Point variants of a minibinder against a DUF4202 domain-containing protein

The target was a DUF4202 domain-containing protein from Bdellovibrionales.

Target sequence: MSLEQFFSELIQKAEDSDEITNAGKDDEGFYKPTRTILLRHLHLLKDLHKKPLAKPMLKQSWAYVVEHVPAEWLVPGTKEDQAELKKML

Starting minibinder sequence: MSEERRKELERAFRSYSPEARRKLKEALEAIKRGESDEEVVRKAEELKNAAGGKVSTFILVAIKAAIQSPKGLEEVLKFVEEEMAKQ

The predicted pose of the binder on its target:
């Protein structure tokens, strides 16, 4: 499983899950469902994970994801994928 | 850029201090000049520090657009320059 596929599966889970139900203010003070904010971060990760120059932004986005999804969602399927995720972060 | 997305970006940008606005411009210009990934990362860290330790999600989306295409970079730089000219 590639990191792109891993993030795509996380996006699908975040779209479909009944477990992502809370809401709060986004970075700009707008009240939004946590699902909306989470999906923005997942798309940043999916689109930029191969761009080394994006690393500080990706670290911030991943921290948000870790905080807001069930831990069992966060294990990539292969040892190579896990190593690649670690290098990105 | 949609009208809703532009309004979100304007609000995020207006909440930034003058220093954070300058650091955002510097990071975008570094991308435009083709500076090394290491230099761009350093400027992104300076922006994060100037913004209080966290970069706004809407600013991150703008930076993504700038990284993904020369057209996206041009549009975001034009937006930044126009907003800074209002200061």
């Amino acid at each position: 499983m590639s990191l792109e596929q891993f993030f795509s599966e996380l996006i699908q889970k975040a779209e479909d899950s009944d477990e992502i139900t809370n809401a709060g203010k986004d970075d700009e003070g707008f009240y939004k469902p946590t699902r909306t904010i989470l999906l923005r971060h997942l798309h940043l990760l999916k689109d930029l994970h191969k761009k080394p120059l994006a690393k500080p932004m990706l670290k911030q986005s991943w921290a948000y994801v870790v905080e807001h999804v069930p831990a069992e969602w966060l294990v990539p399927g292969t040892k190579e994928d896990q190593a690649e995720l670690k290098k990105m972060l | 850029m949609s009208e809703e997305r532009r309004k979100e970006l304007e609000r995020a940008f207006r909440s930034y201090s003058p220093e954070a606005r300058r650091k955002l411009k510097e990071a975008l210009e570094a991308i435009k000049r083709g500076e090394s990934d290491e230099e761009v990362v350093r400027k992104a860290e300076e922006l994060k520090n100037a913004a209080g330790g966290k970069v706004s999600t809407f600013i991150l989306v703008a930076i993504k657009a700038a990284i993904q295409s020369p057209k996206g970079l041009e549009e975001v730089l034009k937006f930044v320059e126009e907003e800074m000219a209002k200061q």

All structures and binding outcomes described here were computed by a predictive model, and none was measured.

Trial 1 made the mutation T57I in binder helix 4, where the threonine hydrogen-bonded to target D27 and lay against target R40. Predicted affinity rose sharply, and the variant became the reference, the design on which further mutations were made and judged. I57 gave up the bonds to D27 and rested against target R40 and H41, while binder F58 lost contact with target E28 and R40. Nonpolar packing probably suited this spot better than a hydroxyl did.

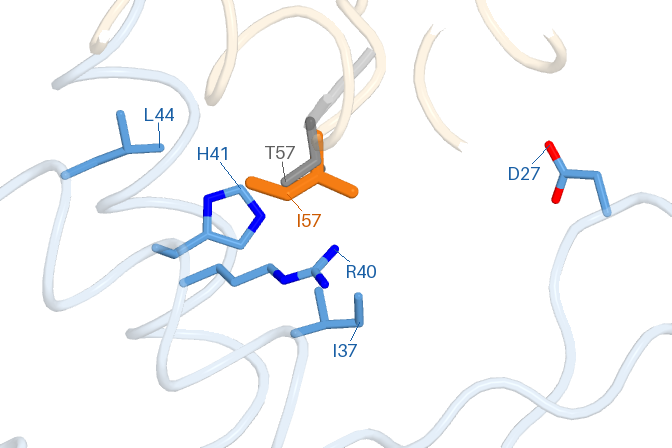
T57I is shown with target D27, I37, R40, H41 and L44, with the old side chain in gray, the new one in orange and target residues in blue. Here and below, any dashes link polar atoms that lie close in one sampled model; the discussion ignores those that don't recur across predictions.

Trial 2 tested F58R at the next position, whose ring touched target K32 in the reference. Predicted affinity fell steeply. The variant could not be placed reliably on the target, so its contacts were unknown. A positive charge would plausibly be repelled by target K32 and nearby R40.

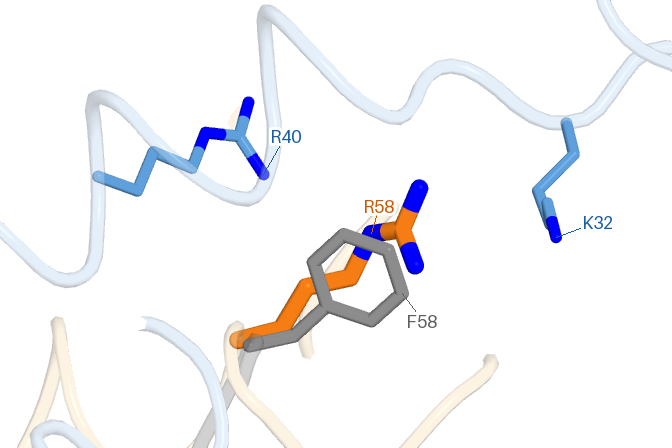
F58R is shown with target K32 and R40.

Trial 3 introduced V61E in helix 4, where the valine only grazed target R40. The mutation was predicted to be helpful and was carried forward, making T57I/V61E the reference. E61 lay along R40 and formed a salt bridge with it, and binder F58 regained contact with the same arginine. Pairing opposite charges was the likely source of the gain.

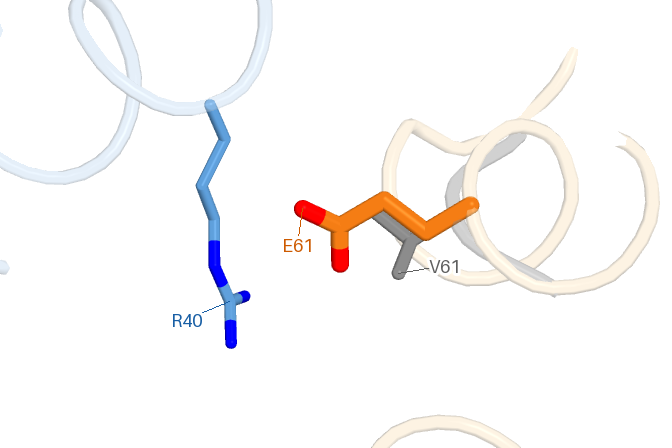
V61E is shown beside target R40.

In trial 4, Q68L replaced a helix 4 glutamine that made only glancing contact with target D47 and L48. The variant was far inferior by the score and had no dependable bound structure. A polar residue may be preferred beside the aspartate, but such light contacts did not explain so large an effect.

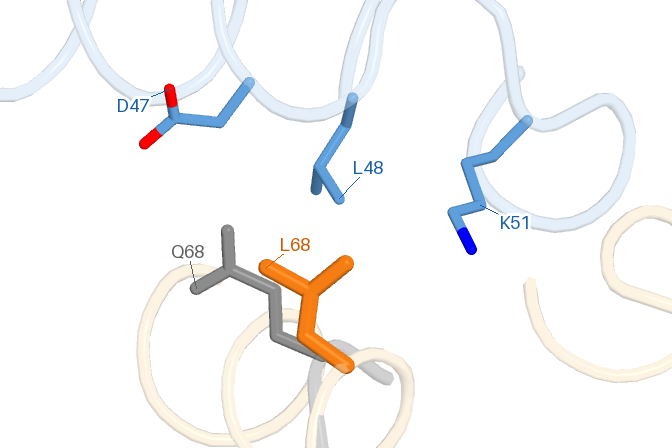
Q68L is overlaid on the reference pose near target D47, L48 and K51.

Trial 5 made V55A in the binder loop before helix 4, where the valine had a backbone hydrogen bond to target Q60. Predicted affinity was much lower. A55 kept that bond and binder K48 reached Q60, but binder R11, D37 and K54 lost contact with target F30, P52 and Q60, respectively. The valine side chain may have helped shape the loop and thereby seat the binder.

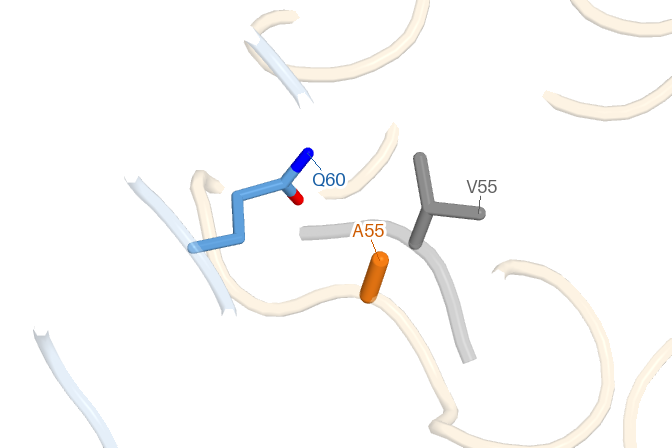
V55A is shown with target Q60.

Trial 6 examined K64Y in helix 4. The lysine lay across target L44, D47 and L48 and formed a salt bridge with D47. The mutation was predicted to be very harmful, and no trustworthy pose emerged. Lysine probably fitted because it offered a flexible hydrocarbon stem to the leucines and a positive tip to the aspartate, a combination that an aromatic ring lacks.

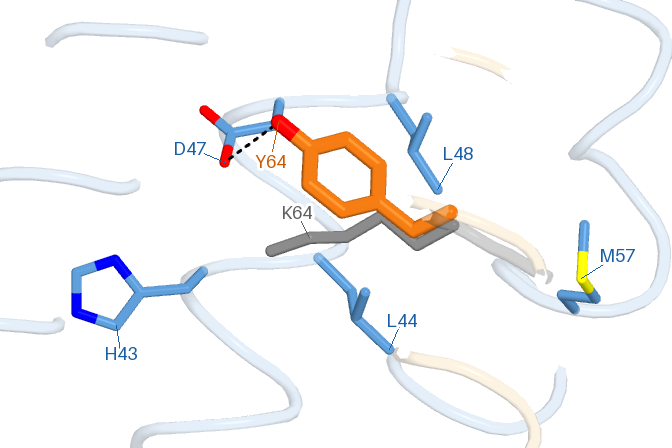
K64Y is shown among target H43, L44, D47, L48 and M57.

Trial 7 placed D37I in binder helix 3, where the aspartate sat against target P52 and L53. Predicted affinity dropped greatly, and the binder's position became uncertain. Although both target residues are nonpolar, the aspartate may have served to stabilize the start of its helix or to complement nearby target lysines. The contacts alone did not settle the matter.

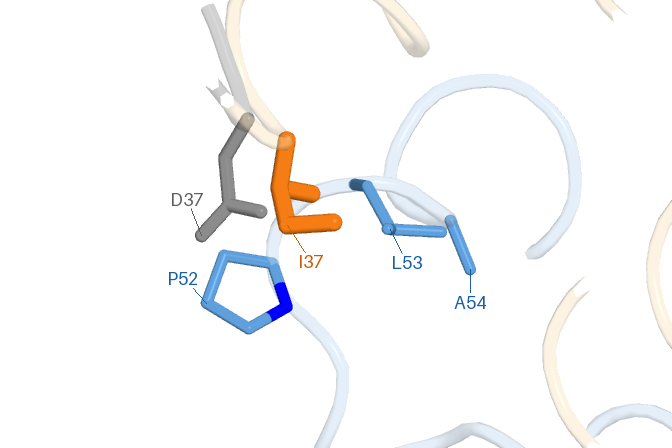
D37I is overlaid on the reference pose near target P52, L53 and A54.

In trial 8, R11G removed a helix 1 side chain that leaned on target F30. Predicted affinity was essentially unchanged, and the reference was retained. G11 made no persistent contact with the target, which suggested that the arginine's contact with F30 contributed little.

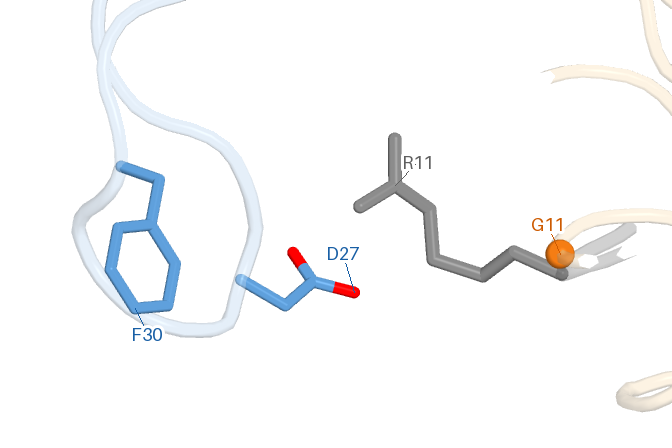
R11G is shown with target D27 and F30.

Trial 9 tested V40I at a helix 3 valine that touched target L53. The mutation was predicted to be harmless, but it offered no clear gain and was not kept. I40 still met L53, while binder R11 parted from target F30. The site apparently had room for an extra carbon without benefiting from it.

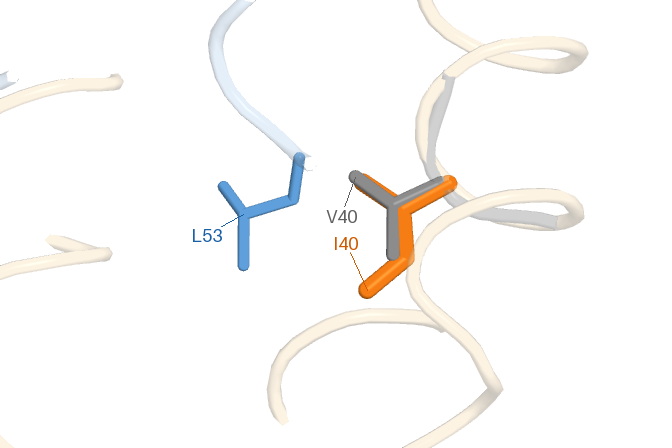
V40I is shown beside target L53.

Trial 10 made L60V in helix 4, where the leucine nestled against target L44 and M57. By the score, this variant was far inferior. V60 touched the same residues and binder I57 gained contact with target L44, but binder I67 lost target L48. A shorter side chain branched next to the backbone probably filled this hydrophobic site less well, even with its partners unchanged.

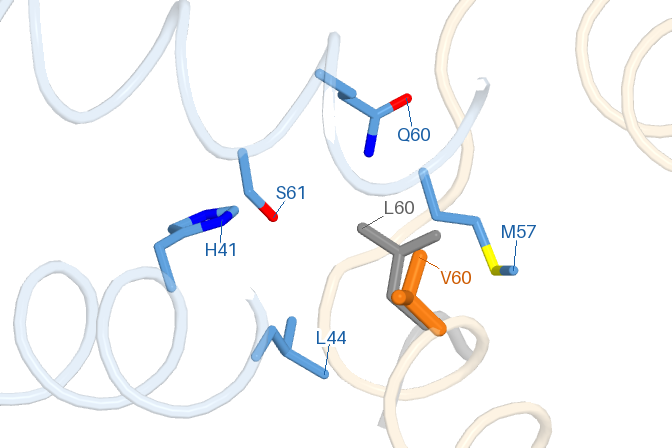
L60V is shown among target H41, L44, M57, Q60 and S61.

Trial 11 returned to the loop with V55S, replacing the valine that had a backbone hydrogen bond to target Q60. Predicted affinity fell. S55 kept the bond and added another to Q60, which binder K48 and L60 now also touched. However, binder K54, L60 and I67 lost target Q60, L44 and K51, respectively. The added bond may have partly offset the loss of valine's bulk, since serine cost less than alanine had.

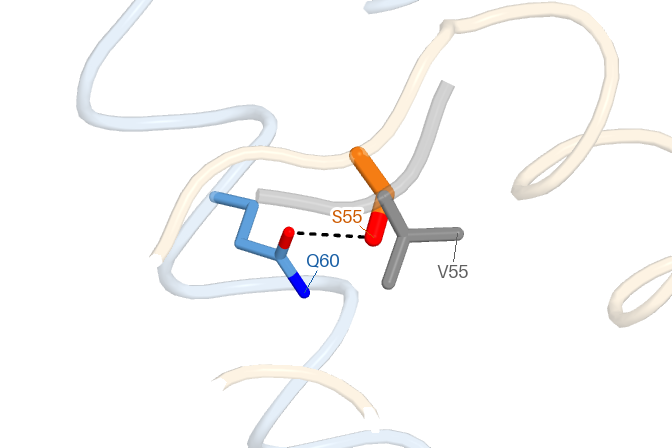
V55S is shown with target Q60.

Trial 12 introduced A44L in helix 3, where the alanine contacted target P56. Predicted affinity was higher, and T57I/V61E/A44L became the reference. Binder L44 stayed against P56 and extended to target M57. The larger nonpolar side chain probably filled space that alanine had left open.

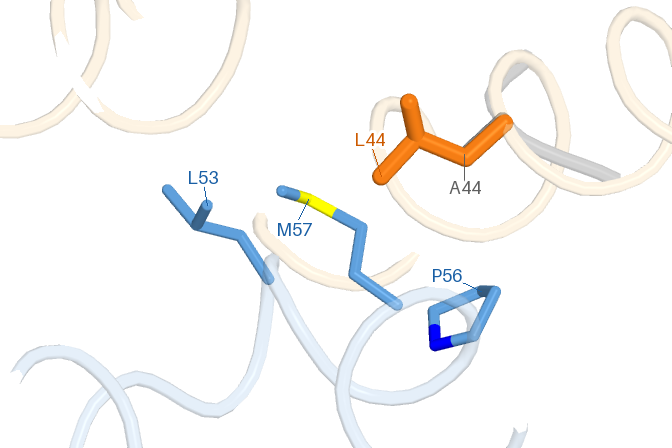
A44L is shown with target L53, P56 and M57.

In trial 13, K64W replaced the lysine that lay against target L44 and L48 and paired with target D47. Predicted affinity fell by a wide margin. W64 touched the same residues but formed no salt bridge. Binder I57 gained target L44, whereas binder D37, L44 and I67 lost target P52, P56 and L48, respectively. As with tyrosine, the missing charge and the rigid bulk were the likely causes.

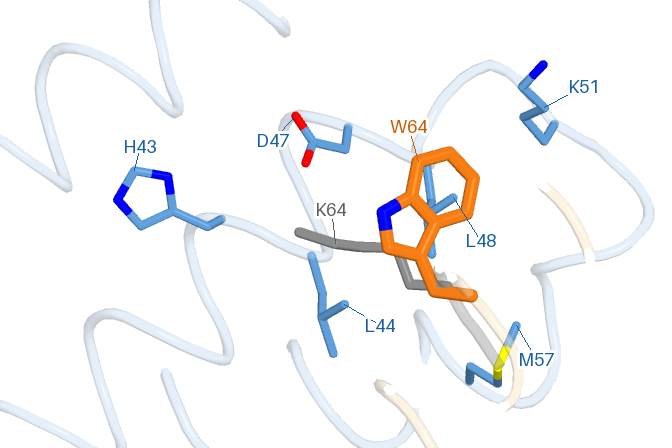
K64W is shown among target H43, L44, D47, L48, K51 and M57.

Trial 14 examined K54H in the loop, where the lysine formed a salt bridge with target D27 and touched target Q60. The variant was level with the reference by the score and was not adopted. H54 hydrogen-bonded to both D27 and Q60, and binder R5 came against target R40. The new hydrogen bonds may have made up for the lost salt bridge.

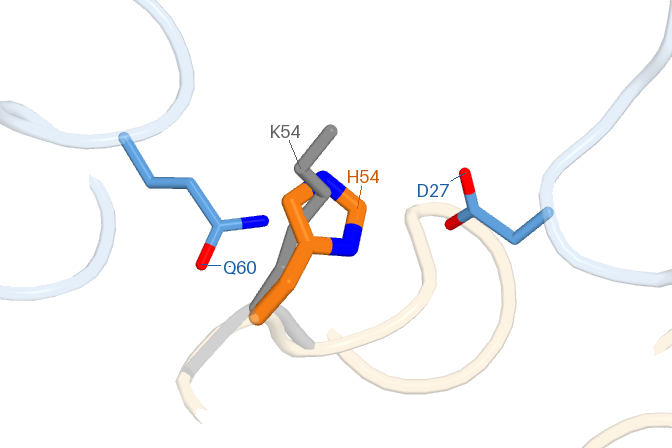
K54H is shown with target D27 and Q60.

Trial 15 applied D37I to the reference that now carried A44L, in which the aspartate still adjoined target P52 and L53. The mutation was again predicted to be very harmful, and no reliable complex was obtained. The added packing further along helix 3 evidently could not replace whatever the aspartate supplied.

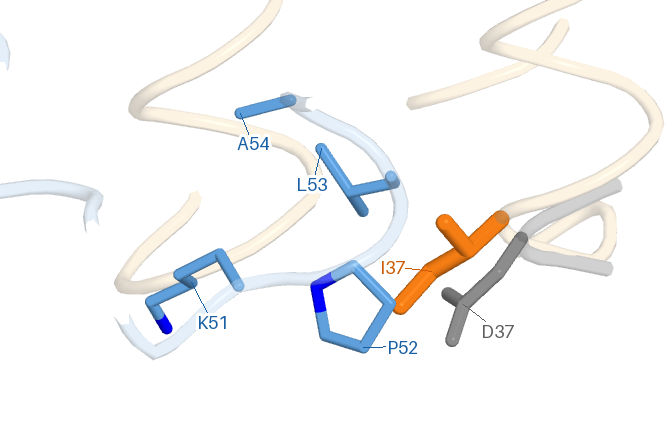
D37I is overlaid on the reference pose near target K51, P52, L53 and A54.

Trial 16 tested L60I, exchanging the leucine that contacted target L44 and M57 for its isomer. Predicted affinity was lower. I60 kept those partners and binder K64 gained packing against target D47, but binder R11, L44 and F58 lost target F30, M57 and K32, respectively. Together with the larger penalty for valine, this suggested that both the size of leucine and its branching point mattered.

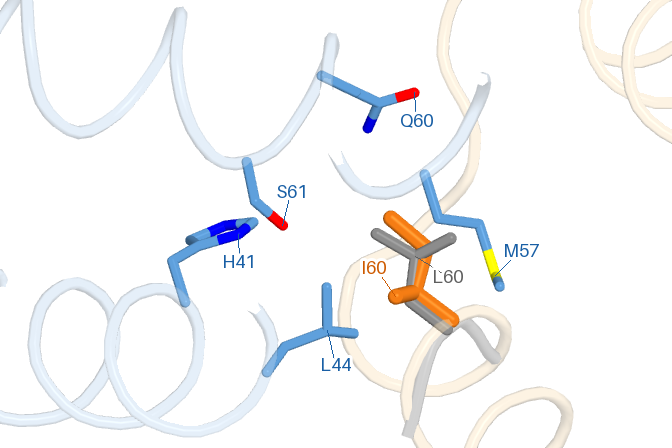
L60I is shown among target H41, L44, M57, Q60 and S61.

Trial 17 made R11V at the helix 1 arginine that rested on target F30. Predicted affinity held about steady, and the reference stayed in place. V11 also touched F30. Because arginine, glycine and valine fared alike, this position probably carried little of the interface.

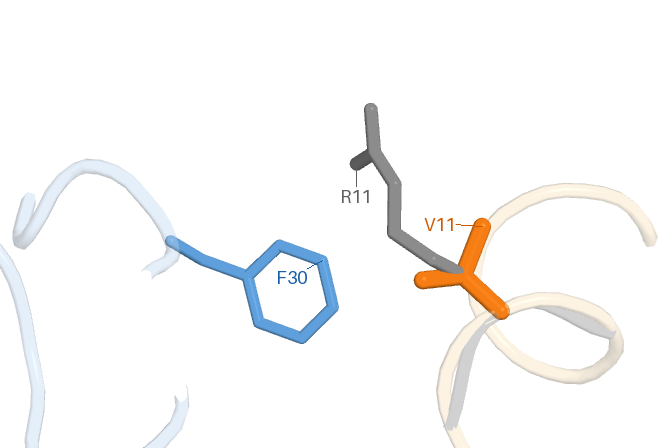
R11V is shown beside target F30.

In trial 18, L44V shortened the binder's helix 3 leucine, which contacted target P56 and M57. The mutation was predicted to be harmless, though without advantage, and was not carried forward. V44 kept P56 but no longer reached M57, and binder F58 lost target K32. The earlier gain at this position therefore probably came from having more nonpolar bulk than alanine, without requiring the M57 contact.

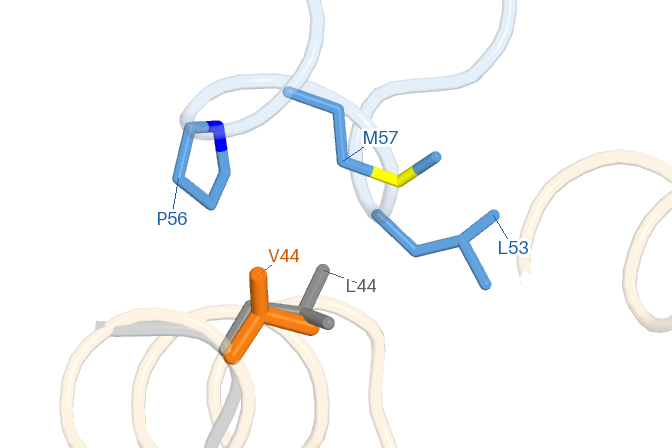
Binder L44V is shown with target L53, P56 and M57.

The best design overall was T57I/V61E/A44L. It was far superior to the starting design by the score, and its interface was predicted with confidence.

Final minibinder sequence: MSEERRKELERAFRSYSPEARRKLKEALEAIKRGESDEEVVRKLEELKNAAGGKVSIFILEAIKAAIQSPKGLEEVLKFVEEEMAKQ

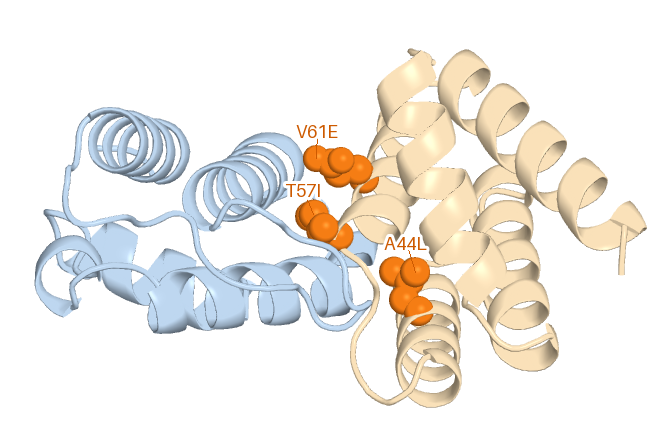
The whole final complex is shown with the target in pale blue, the binder in pale orange and the side chains that differ from the start as orange spheres.

Taken together, the predictions favored a binder that covered the target's helical surface with well-fitted nonpolar side chains and met the flanking charges with opposite ones. Binder helix 4 carried much of this interface. Isoleucine was preferred to threonine at position 57, against target R40 and H41, and leucine to valine or isoleucine at position 60, against target L44 and M57. Glutamate at binder position 61 paired with target R40, and lysine at 64 with target D47. Binder I63 and I67 extended the hydrophobic face but were not varied.

In binder helix 3, the predictions favored aspartate at position 37 and a nonpolar residue larger than alanine at 44, facing target P56. In the loop they favored valine at 55. Binder positions 11, 40 and 54 tolerated the substitutions tried. The binder changes predicted to be worth avoiding were arginine at 58 near target K32 and R40, aromatic rings at 64, beta-branched residues at 60, smaller residues at 55, and hydrophobic replacements for the polar D37 and Q68.